Student: The target is the bacterial DNA mismatch repair protein MutS, possibly just one domain of it: MSIQDSEEDQIEYPITSEIDLHTFRPNEVSSLLREYIKECRERDILEIRVIHGKGTGTLREGVHRLLDQMHNEVRSYRLGDETSGSWGATLVMLNRL

The starting binder is a nanobody: EVQLLESGGGEVQPGGSLRLSCAASGFTVRNAQLSWYRQAPGKQREWVSIILGDGITVYAESVKGRFTISRDNAKNTLYLQMSSLRAEDTAVYYCARTEPSEDEDGRIEYETYWGQGTLVTVKP

Where do they meet?

Tutor: Numbering runs sequentially along each chain, not by an antibody scheme. Binder W47 in the framework and I50, L52, I56 and V58 in CDR2 cover a largely hydrophobic patch including target I19, F24, L32 and Y36. In CDR1, Q33 rests against target D20 and hydrogen-bonds to its backbone, while CDR3 touches target D20, H22, T23 and I51. All structures and outcomes here are computed predictions, untested by experiment.

Student: Judge the Q33Y design: does predicted binding drop?

Tutor: Yes, sharply. No reliable pose emerges, so tyrosine's contacts are unknown. Its rigid ring probably cannot reproduce glutamine's hydrogen bond to the target D20 backbone.

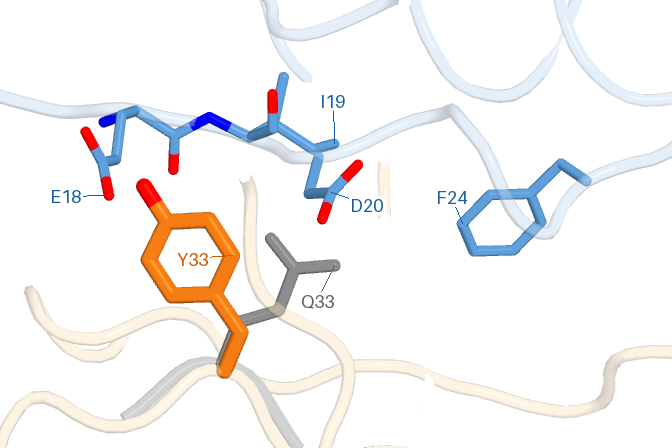
Q33Y overlaid on the earlier pose, with the old side chain gray, the new one orange and target E18, I19, D20 and F24 blue. In every panel, a dashed line is a polar contact in that particular model; the text follows the consensus of the predictions, so the two can differ.

Student: Does I56Q give the target a stronger predicted partner than the running best?

Tutor: No, a far weaker one, with no dependable pose. The isoleucine lies against target Y36, E39, C40 and R43. A polar amide plausibly suits that ring and the neighboring carbon stems poorly.

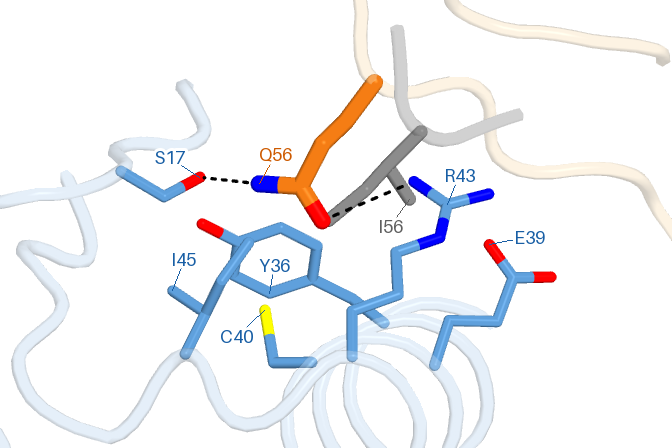
I56Q beside target Y36, E39, C40 and R43.

Student: After the Q33H swap, is modelled binding going down?

Tutor: Yes, a long way, and the binder's placement is uncertain. Histidine can form hydrogen bonds, but its ring may not reach the target D20 backbone as glutamine does.

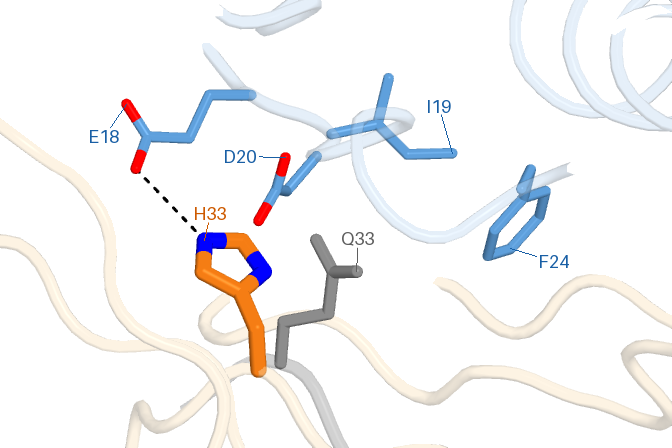
Q33H near target E18, I19, D20 and F24.

Student: Is the design with T57D, V58Q and T112V expected to bind worse?

Tutor: Yes, far worse, with no trustworthy pose. Beforehand, binder V58 touches target L32 and E35, binder T112 touches target T23, and T57 has no consistent partner. Added polarity by the hydrophobic patch could be responsible, but the swaps cannot be separated. The start remains the running best.

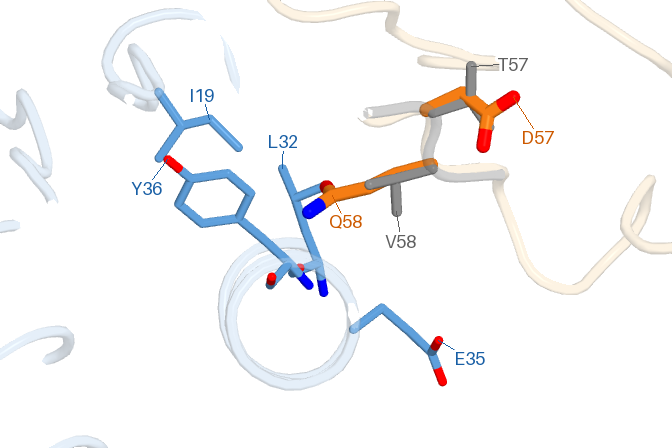
V58Q and T57D overlaid on the earlier pose, with target L32, E35 and Y36.

Student: If G53K, V58I and T112I go in, is the complex more or less stable?

Tutor: More stable in the prediction, so all three carry forward. Glycine has no lasting contact, whereas K53 forms a salt bridge with target E18. I58 keeps target L32 and trades E35 for Y36, and I112 still meets target T23. The new charge pair is an appealing explanation, though it is not isolated.

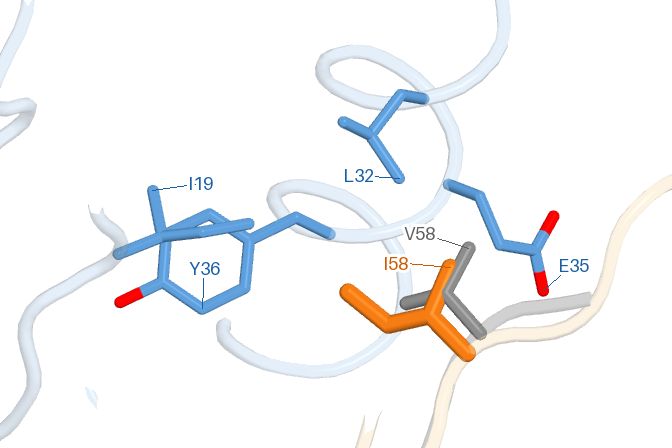
V58I among target I19, L32, E35 and Y36.

Student: Judge I58V, E99Y and Y110S together: does predicted binding drop?

Tutor: No, it climbs, making this the running best. The restored V58 touches target L32, E35 and Y36. Binder position 99 has no regular contact either way, and the smaller S110 keeps target H22 but gives up I51. These contacts alone do not explain the gain.

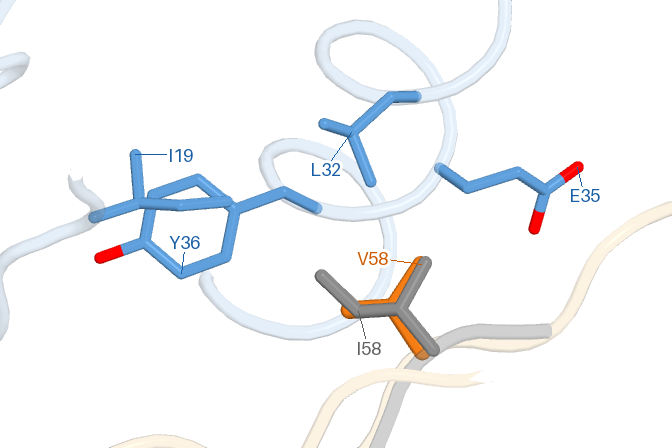
I58V beside target L32, E35 and Y36.

Student: Do Q33I, T98G and I112L make a stronger predicted partner?

Tutor: No, a much weaker one. Binder Q33 and T98 both hydrogen-bond to target D20, and neither replacement has a polar side chain to do so. L112 stays against target T23, but binder Y37 loses T23 and binder Q44 loses target R25, suggesting a wider shift.

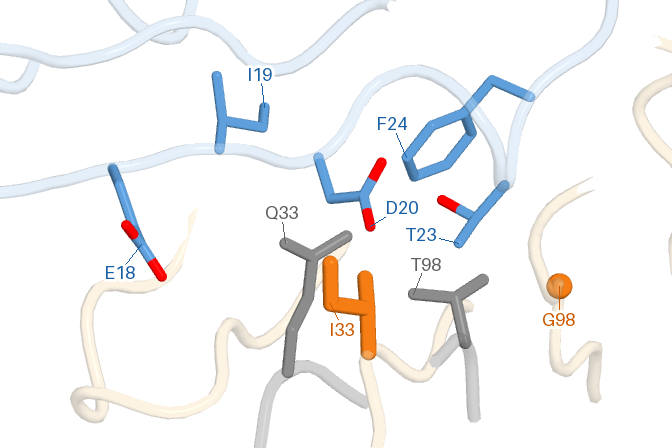
Q33I and T98G with target D20, T23 and F24.

Student: After S110Y alone, is computed binding going down?

Tutor: Yes, it goes down. Tyrosine keeps target H22 and regains I51, so extra contact need not help. This reversal supports serine's part in the earlier gain, perhaps because a small side chain fits better here.

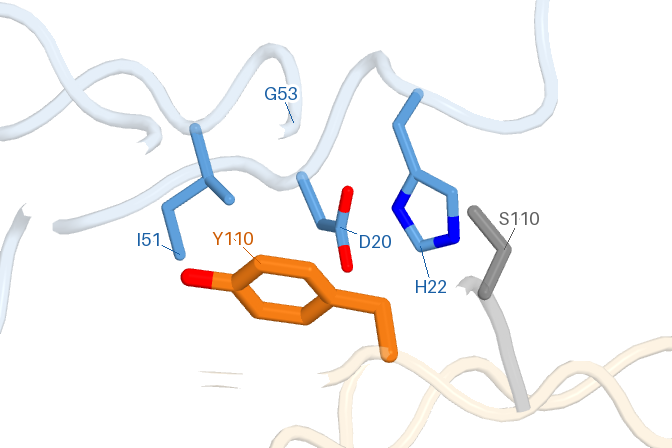
S110Y near target D20, H22 and I51, with the old binder overlaid on the new pose.

Student: Is Q33Y, now on this running best, expected to bind worse?

Tutor: Yes, far worse. Tyrosine still touches target D20, but hydrogen-bonds to target E18 instead of the D20 backbone. Binder Y37 and Q44 lose target T23 and R25, respectively, as though the bulky ring displaces the framework.

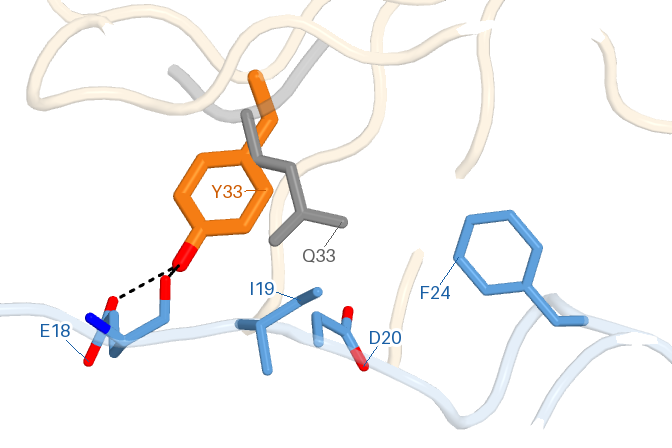
Q33Y beside target E18, I19 and D20.

Student: With Q33R, D54N and P100S, is the modelled complex more or less stable?

Tutor: Much less stable. R33 forms salt bridges with target E18 and D20 but lacks the backbone bond. N54 keeps a hydrogen bond to target S17, and S100 trades target I51 for a bond to D20. Binder K53 loses its bridge, possibly through competition with arginine, and binder Y37 and L52 lose packing against target T23 and I19.

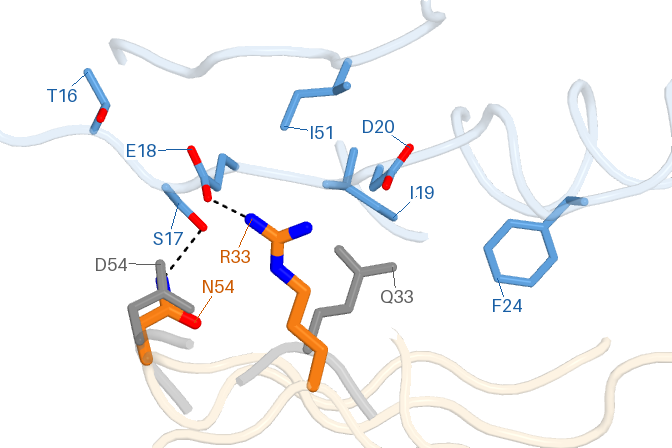
Q33R and D54N with target S17, E18 and D20.

Student: Judge D54Y, T57L and G106A: does predicted binding drop?

Tutor: Yes, it drops. Y54 leans on target P14, abandoning aspartate's hydrogen bond to target S17. L57 only grazes target E39, as threonine does, and position 106 remains without a consistent partner. Binder K53 loses target E18, while binder R45 nears the similarly positive target R25. Poorer polar pairing may be the cost, but no single swap can be blamed.

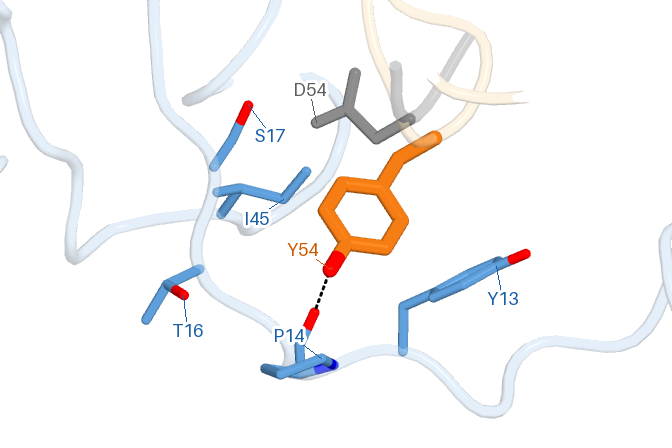
D54Y near target P14 and S17, with the old binder overlaid on the new pose.

Student: Does P100S by itself give a stronger predicted partner?

Tutor: Yes, a stronger one, and it becomes the running best. Proline's contact with target I51 gives way to a hydrogen bond with target D20, and binder I108 gains a backbone hydrogen bond to target K54. Serine supplies a hydroxyl and may let CDR3 settle differently. The earlier loss involving P100S therefore probably comes from its companion swaps.

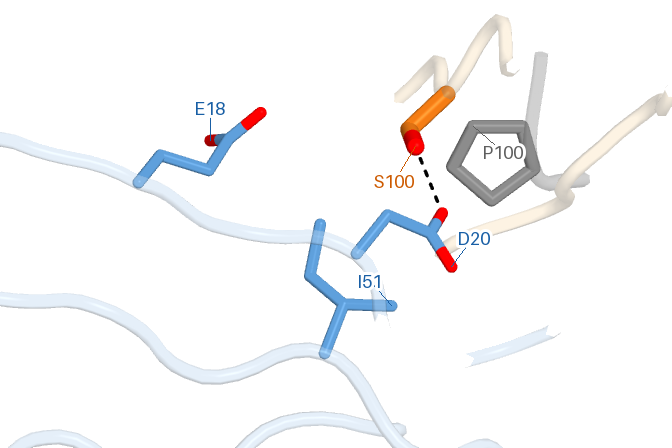
P100S near target D20 and I51, with the old binder overlaid on the new pose.

Student: After V58M, is modelled binding going down?

Tutor: Yes, it falls. Methionine touches target L32, E35 and Y36 just as valine does, but its length may nudge the binder. Although binder E61 moves away from the like-charged target E35, binder I108 and S110 lose hydrogen bonds to target K54 and H22.

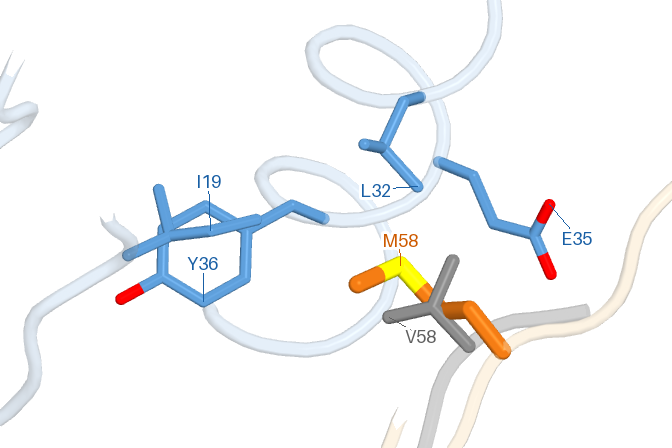
V58M among target L32, E35 and Y36.

Student: Is the S110G design expected to bind worse?

Tutor: Yes, worse. Serine now hydrogen-bonds to target D20 and H22, whereas glycine merely brushes H22. Binder E102 loses target R49 and S86, and binder G106 also loses S86. Smallness alone seems insufficient: the hydroxyl probably helps anchor the loop.

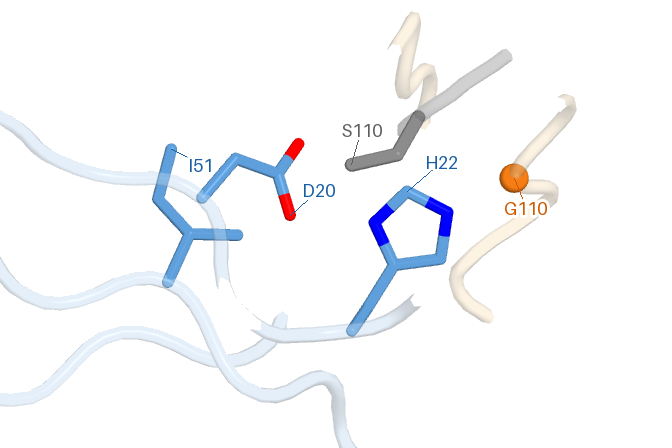
S110G beside target D20, H22 and I51.

Student: If E102D goes in, is the computed complex more or less stable?

Tutor: Less stable. Aspartate keeps the salt bridge with target R49 but misses the hydrogen bond to the target S86 backbone, plausibly because it is one carbon shorter. Binder I108 also exchanges target K54 and W87 for G88 and A89.

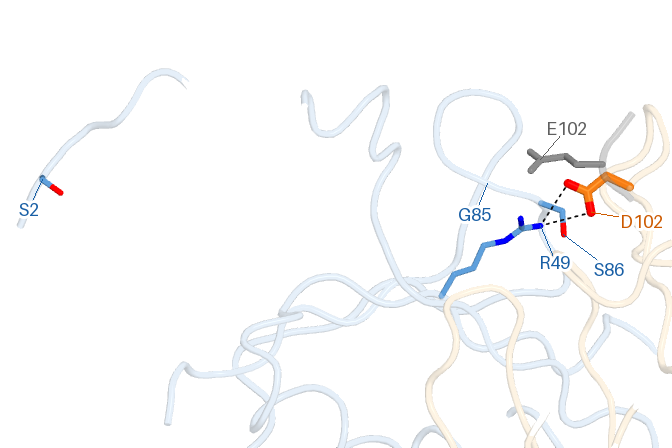
E102D with target R49, G85 and S86.

Student: Judge S100A, E102V and R107H: does predicted binding drop?

Tutor: Yes, it drops. A100 loses the hydrogen bond to target D20. V102 touches target S86 but forfeits both the bond to its backbone and the bridge to target R49. H107 keeps arginine's neighbors, target K54 and W87, and adds a hydrogen bond to K54, apparently too little to compensate.

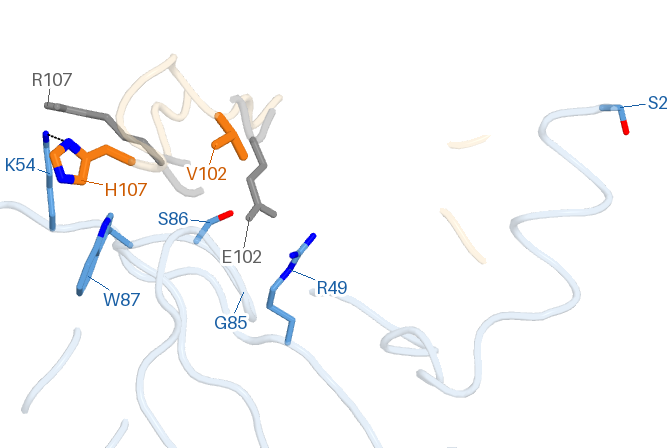
E102V and R107H near target R49, K54, S86 and W87.

Student: Does R107G give a stronger predicted partner than the running best?

Tutor: No, a weaker one. Arginine lies along target K54 and W87, which glycine hardly reaches. Binder E102 loses target R49 and S86, and binder I108 loses its bond to target K54, suggesting a looser loop.

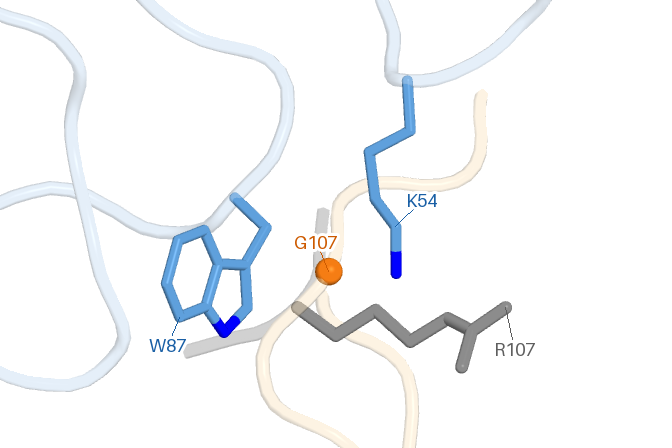
R107G beside target K54 and W87.

Student: Which design comes out best overall?

Tutor: The one carrying G53K, E99Y, P100S, Y110S and T112I, predicted to bind far better than the start: EVQLLESGGGEVQPGGSLRLSCAASGFTVRNAQLSWYRQAPGKQREWVSIILKDGITVYAESVKGRFTISRDNAKNTLYLQMSSLRAEDTAVYYCARTYSSEDEDGRIESEIYWGQGTLVTVKP

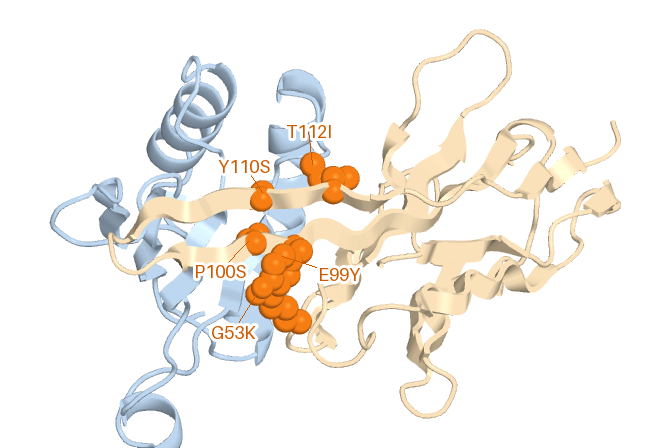
The whole final complex, with the target pale blue, the binder pale orange and side chains differing from the start as orange spheres.

Student: What does this target want from a binder?

Tutor: The predictions favor precise hydrogen bonding around target D20 and H22, from glutamine at binder position 33 and serines at 100 and 110. Every design replacing Q33 fares far worse, and both tyrosine and glycine fall short at 110.

Over target I19, F24, L32 and Y36, the favored design keeps hydrophobic binder W47, I50, L52, I56 and V58. Around the edge, it pairs binder K53 with target E18, binder D54 with target S17, and binder Y37 and I112 with target T23, though none of these pairs is tested alone. CDR3 does best with glutamate at 102, reaching target R49 and S86, and a substantial side chain such as arginine at 107 against target K54 and W87.

The predictions argue against rings at binder position 33, polar glutamine at 56, longer methionine at 58, a shorter acid at 102 and glycine at 107 or 110.